# Design review: a nanobody against an Actinomycetota thioesterase

A glutamate near the N terminus of this Actinomycetota thioesterase stands out in a largely uncharged site, built mostly from strands rich in threonine and aliphatic residues.

Target sequence: MIETASVTHVVTADDTALALGSGDLEVLATPRVLAWIEEATCAALDLQPGQTSVGTRVDLEHLAASPVGAEVTATATVLLTDGRLVRFQVVAQDASGTLLASGEVRRVVVDRERFLSRITPVGD

Starting nanobody: QVQLVESGGGVVQPGRSLRLSCAASGFTFDNRLLGWYRQAPGKQRELVASIITNYDLTNYADSVKGRFTISRDNSKNTMYLQMNSLKPEDTAVYYCATWPIARGTGRGPGHWGQGTQVTVSS

Computed backbone of the complex, before any changes:
């Protein structure tokens, strides 16, 4: 099933490059834009019980700055499913429709328990 | 009511061209993802080309880059796929589809056409 999903957030002081340590300006951080985009990619998936998805590739262009207080909508649309691999077209827009970011995200649908069982615990 | 109707498919020889059309009704193309998909017998449906209308951001499958061009004419509410240098591997049913870009928080369905057959054979 090819799906689209959007999430909308208002930029807070905790979302800035200064706050996240990804730069020194009080504008929306690129890593935060990506987090909202990934939230949208997760919302676009129709998973079965016991499944989850993990991000595996990001190709993102962050095209415009957003101040604290700006409303940002991230949208993800499934471009293609190839087995468990899902490719998404992604964008982020402000309230006026200005393009803030665009790109592609890939996620892999996996069994939750099997995926977690393959991770070596720290201090073991 | 949202409706998409594909046309322009047919049987052509390798190396020839076709232009597919997708006529839309019940909505405008503002701030939407528009796409062409194809499905060959026994294969998964795959993206061929897409465009995000407000920004003219295009995406193409690697197998069609340089040969296919997606476009639109907002005055006719119609999207197109120009298919040049056609190969037997391009044989498939071609579908157009659309999704709004800003739908608020949550999931929303896409709208699909019924498909048009393209057959490339000598």

At the start, the binder's CDR3 pairs its backbone with target T4 and S6, while CDR1, CDR2 and the framework cover target T77, L79, Q89 and L99. Every structure and outcome here is computed, with no experimental confirmation. Each step is compared with the reference, the best design up to that point.

## 1. W99T + P109Y

The W99T + P109Y change seems to help predicted binding, and the variant becomes the reference. In CDR3, T99 keeps the tryptophan's contact with target I2 but gives up target T4 and T77. Y109 lies against target M1 and E3, where proline made no lasting contact, and binder G110 gains a backbone hydrogen bond with target I2. Better coverage of the N terminus may outweigh the lost packing.

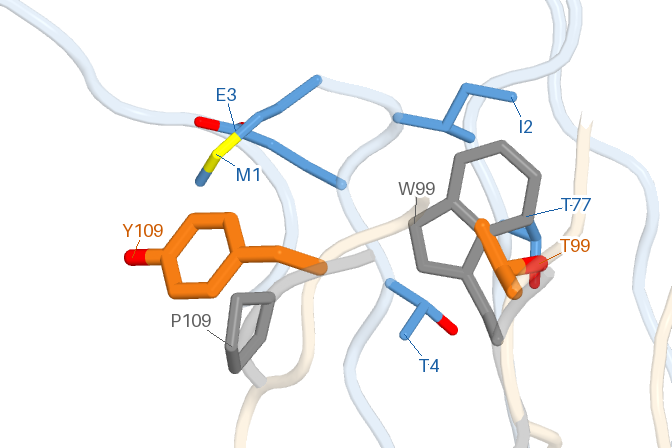
W99T + P109Y beside target M1, I2, E3, T4 and T77, with old side chains gray, new ones orange and target residues blue. Each close-up shows one of several predicted models, with close polar atoms joined by dashes; a bond that most other predictions lack is treated as absent in the text.

## 2. Y55F + L57Y

Per the model, Y55F + L57Y probably lowers affinity sharply, leaving no reliable pose. In the reference, both CDR2 residues rest on target L99, and Y55 hydrogen-bonds to target Q93 and the G97 backbone. Losing that hydroxyl, adding bulk at 57, or both could be responsible.

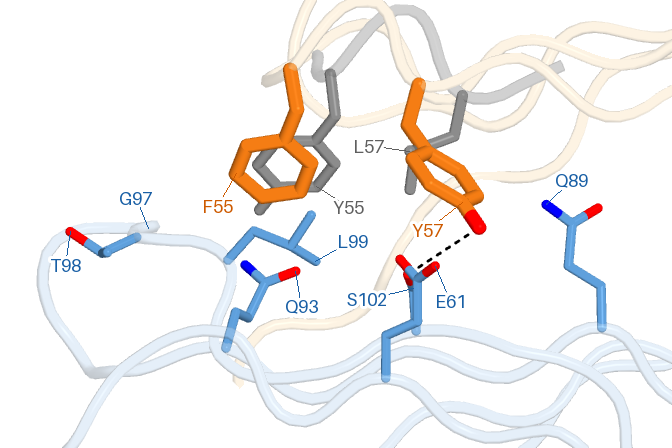
Y55F + L57Y near target Q93, G97 and L99.

## 3. L33N + Y109L + G110F

Introducing L33N + Y109L + G110F leaves predicted affinity about unchanged, so the reference stays. In CDR1, N33 trades packing against target T77 and Q89 for a hydrogen bond to the latter. L109 retains target M1 but not E3, and F110 swaps the backbone bond with target I2 for contact with target E3 and T77. Gains and losses plausibly cancel.

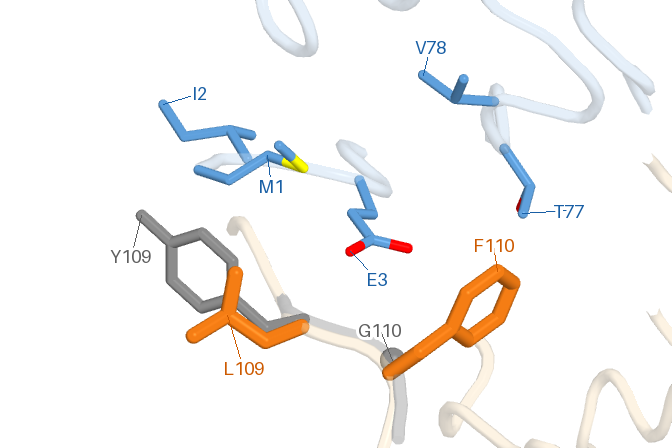
Y109L + G110F near target M1, I2, E3 and T77.

## 4. R103G + R107F + G108Y

What R103G + R107F + G108Y does, basically, is leave modelled binding as it was, and it is not kept. Binder R103 only grazes the target, so glycine has little to lose. F107 replaces arginine's salt bridge to target E3 and hydrogen bond to the target A43 backbone with packing against target E3 and A44. Y108 preserves the backbone pairing with target T4 and adds packing there, which may compensate.

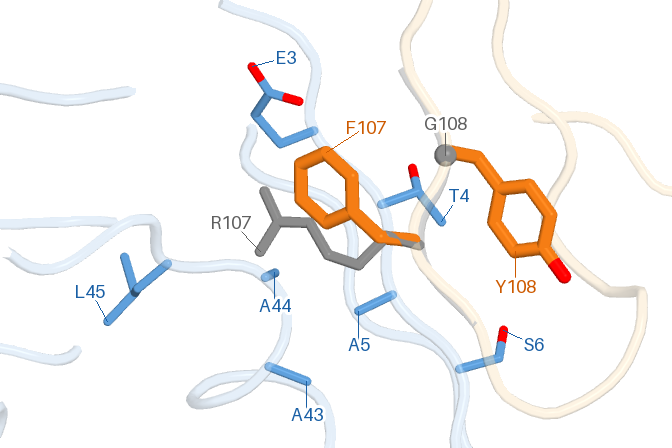
R107F + G108Y near target E3, T4, A43 and A44.

## 5. I101R + T105Y

Against the target, the I101R + T105Y variant is predicted to perform far worse than the reference, and cannot be placed with confidence. In the reference, I101 sits on target T75, while T105 touches target V7 and hydrogen-bonds to the T8 backbone. These compact, branched side chains may fit the strands better than long or bulky ones.

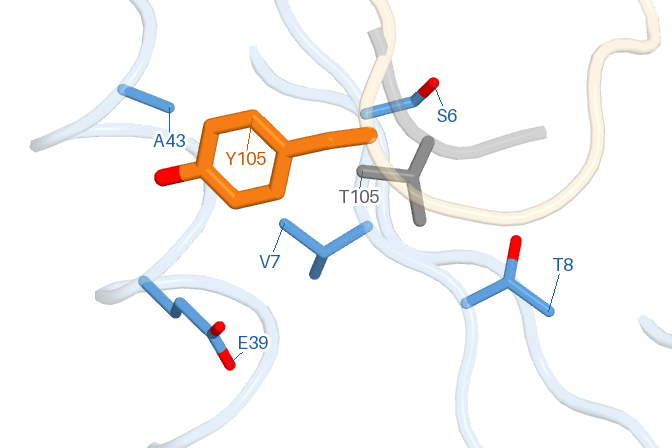
T105Y near target S6, V7 and T8.

## 6. S50T + L57F

S50T + L57F, compared with the reference, produces much looser predicted binding and no trustworthy pose. Binder S50 just brushes target L79 and Q89, and L57 meets target L99. As in step 2, a ring at 57 accompanies a large loss, suggesting crowding, though the added methyl at 50 could also contribute.

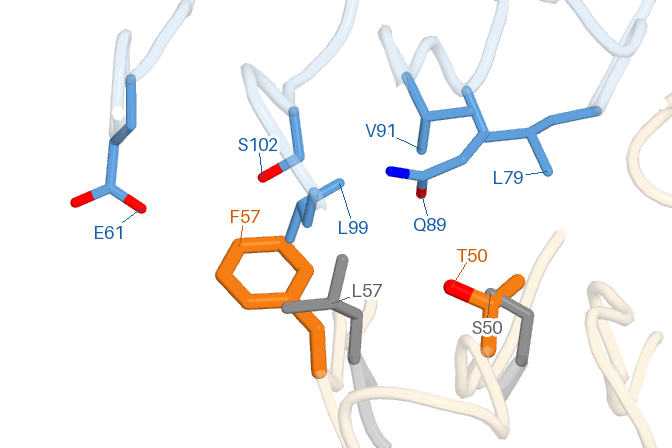
S50T + L57F near target L79, Q89 and L99.

## 7. N31F + Y55H

The N31F + Y55H change seems to hurt predicted binding. In CDR1, F31 forfeits asparagine's hydrogen bond to target Q93 and finds no stable partner. H55 still bonds to target Q93 and touches L99, but loses the bond to the target G97 backbone, perhaps because histidine lacks tyrosine's reach.

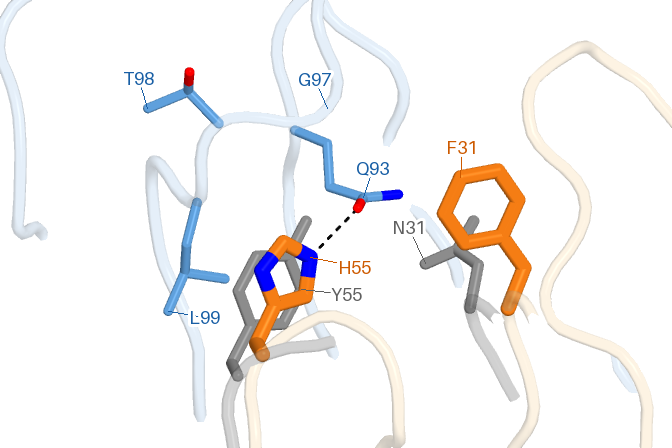
N31F + Y55H near target Q93, G97 and L99.

## 8. L33Q + R103Y

Per the model, L33Q + R103Y probably weakens affinity greatly, and the pose becomes uncertain. Binder L33 lies against target T77 and Q89 in the reference, while R103 skims target T8 and T73. Polar asparagine at 33 is tolerated in step 3, so polarity alone is an unlikely cause, and the contacts leave the loss unexplained.

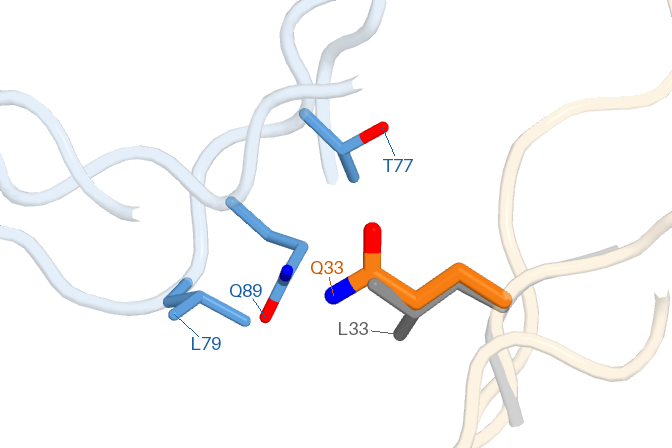
L33Q, laid onto the earlier design's pose, near target T77, L79 and Q89.

## 9. T105R + R107L

Introducing T105R + R107L decreases predicted affinity. R105 gains a salt bridge to target E39 and a backbone bond with target S6, but abandons target V7 and T8. L107 touches target E3 without arginine's polar bonds. Since step 4 tolerates losing R107, suspicion leans toward the loss of T105.

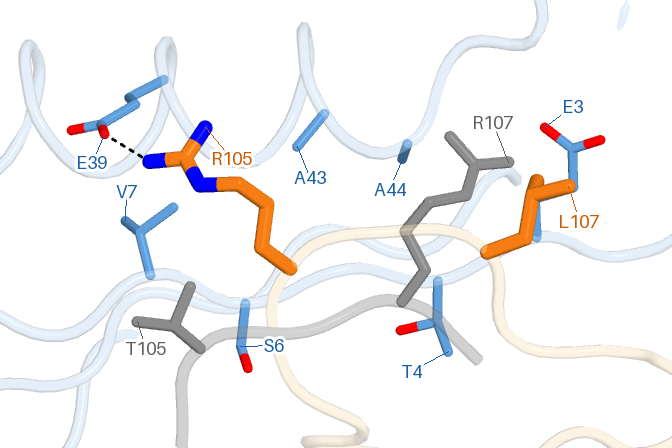
T105R + R107L near target E3, S6, V7 and E39.

## 10. G104R + G108N + Y109D

In effect, G104R + G108N + Y109D leaves computed binding where it was, and the reference holds. Binder position 104 remains peripheral. N108 exchanges backbone pairing with target T4 for packing there and a hydrogen bond to target S6, while D109 lets go of target M1 and E3. The ring at 109 thus appears dispensable in this combination.

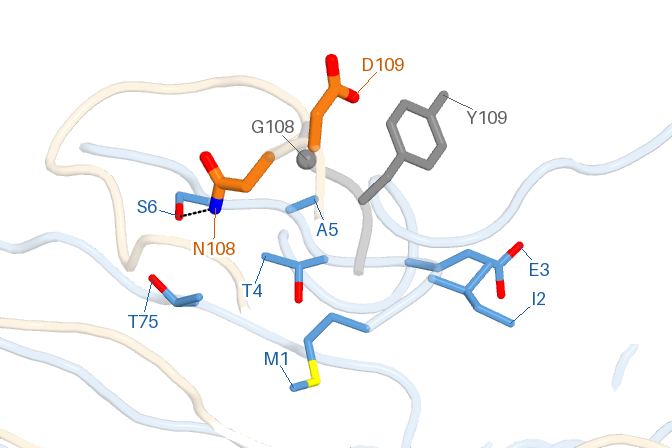
G108N + Y109D near target M1, E3, T4 and S6.

## 11. P100Y + A102T + R107Y

The P100Y + A102T + R107Y variant performs far worse than the reference in prediction, with no dependable placement. In the reference, P100 lightly touches target T4, and A102 lies close to target S6, T73, T75 and Q93. Larger groups here might displace CDR3 just as R107's bonds disappear, but the causes cannot be separated.

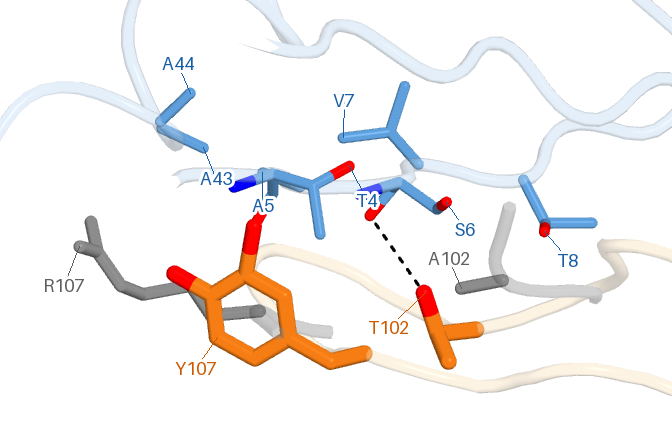
A102T + R107Y near target T4, S6 and A43.

## 12. Y55R + A102D

Compared with the reference, Y55R + A102D produces far looser modelled binding, and its contacts cannot be read reliably. It removes the tyrosine that spans target Q93, G97 and L99, and puts a carboxylate near target S6 and T75. Both patches are uncharged, so the new charges may shed water without finding a partner.

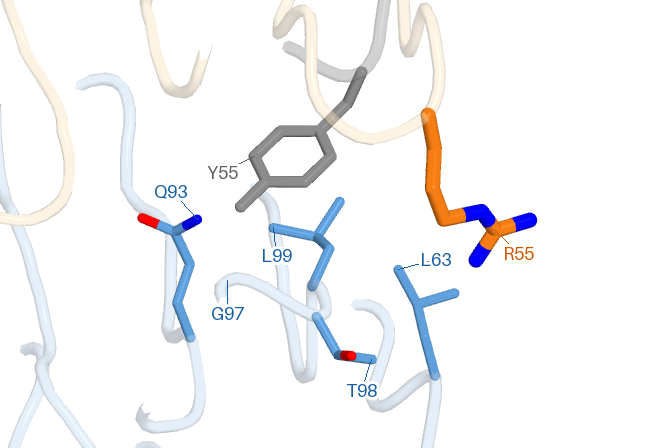
Y55R near target Q93, G97 and L99.

## 13. I52V + A102V

The I52V + A102V change seems to improve predicted binding and is carried forward. In CDR2, V52 rests on target Q89 just as isoleucine does. V102 turns alanine's glancing contact with target S6 into packing and a hydrogen bond from its own backbone. That makes position 102 the likelier contributor, though it is not tested alone.

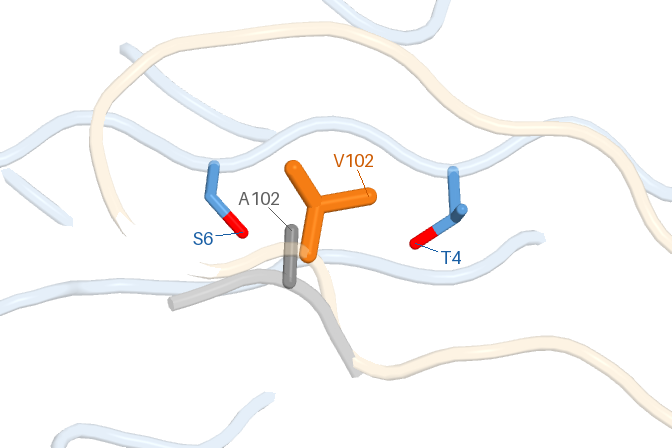
A102V near target T4 and S6.

## 14. T99W + V102L

Per the model, T99W + V102L probably boosts affinity, giving a new reference. T99 by now touches target I2, T4 and T77; the restored tryptophan hydrogen-bonds to target E3 and lies against it and T77. L102 extends across target T4, A5 and S6, and its backbone bond moves to target T75. Both larger side chains may fill space along the strands, so step 1 need not imply a preference for threonine.

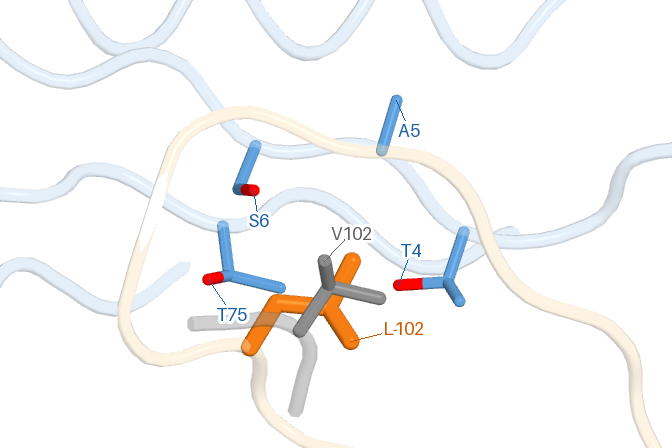
V102L near target T4, A5, S6 and T75.

## 15. L33V + R103Q + G108A

Introducing L33V + R103Q + G108A increases predicted affinity, and all three changes are kept. V33 retains target T77 but not Q89, Q103 drops arginine's bond to the target A95 backbone, and A108 preserves backbone pairing with target E3 and T4. Binder W99 gains target T4, while L102 loses target A5 and S6. These contacts do not clearly explain the gain.

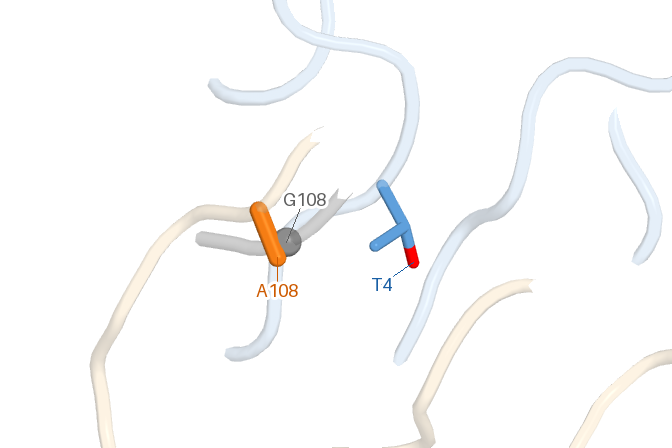
G108A beside target T4.

## 16. V52S + G104N

What V52S + G104N does, basically, is reduce predicted binding severely. S52 hardly reaches target Q89, and binder N31 and N59 lose their hydrogen bonds to target Q93 and Q89, respectively. N104 adds a backbone bond to target S6, which glycine only skirts. Lost aliphatic support at 52 is a plausible cause, though N104 cannot be cleared.

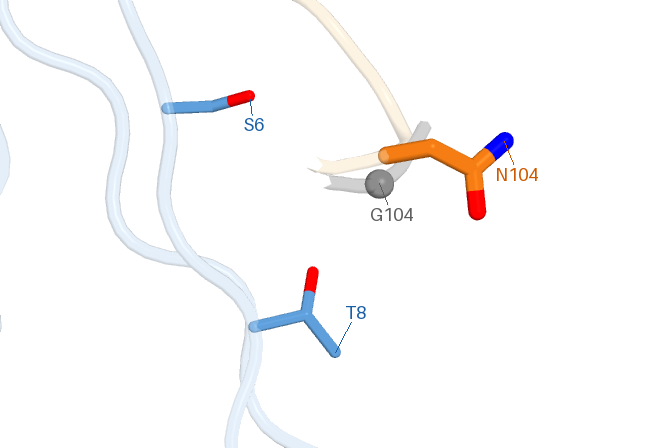
G104N near target S6 and T8.

## The best design and what the target wants

The step 15 variant is the best overall, with a confidently modelled interface and far better predicted binding than the start. Its net changes are L33V + I52V + A102L + R103Q + G108A + P109Y.

Final nanobody: QVQLVESGGGVVQPGRSLRLSCAASGFTFDNRVLGWYRQAPGKQRELVASIVTNYDLTNYADSVKGRFTISRDNSKNTMYLQMNSLKPEDTAVYYCATWPILQGTGRAYGHWGQGTQVTVSS

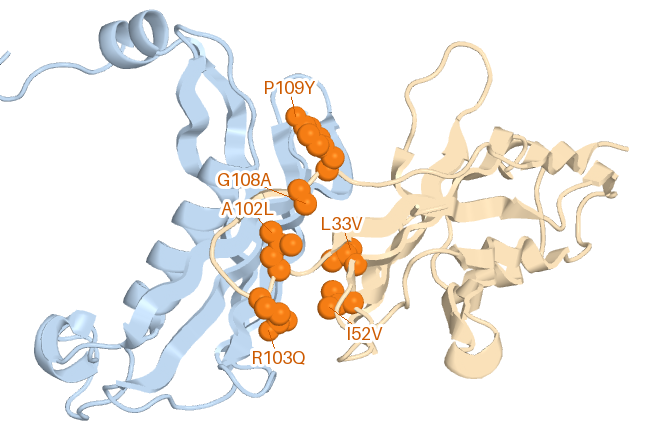
The final complex, with the target pale blue, the binder pale orange and side chains that differ from the start as orange spheres.

Because every step combines changes, preferences at single positions are inferences. The predictions favor a CDR3 whose backbone pairs with target E3, T4 and S6 through binder G106 and A108. Around that pairing, they favor W99 against target E3, T4 and T77, I101 on target T75, and T105 at target V7 and T8. An aliphatic residue is preferred at binder 102, although its contacts vary. Binder positions 107 to 109 accept several chemistries, and a salt bridge to target E3 appears optional.

Elsewhere, the favored binder places V33 on target T77, V52 on target Q89, and framework Y37 and L47 on target L79. N31 and Y55 hydrogen-bond to target Q93, with the tyrosine also reaching target G97 and L99. The predictions disfavor combinations that replace binder Y55 or T105, or that introduce a ring at 57, serine at 52, arginine at 101, or a polar or charged side chain at 102.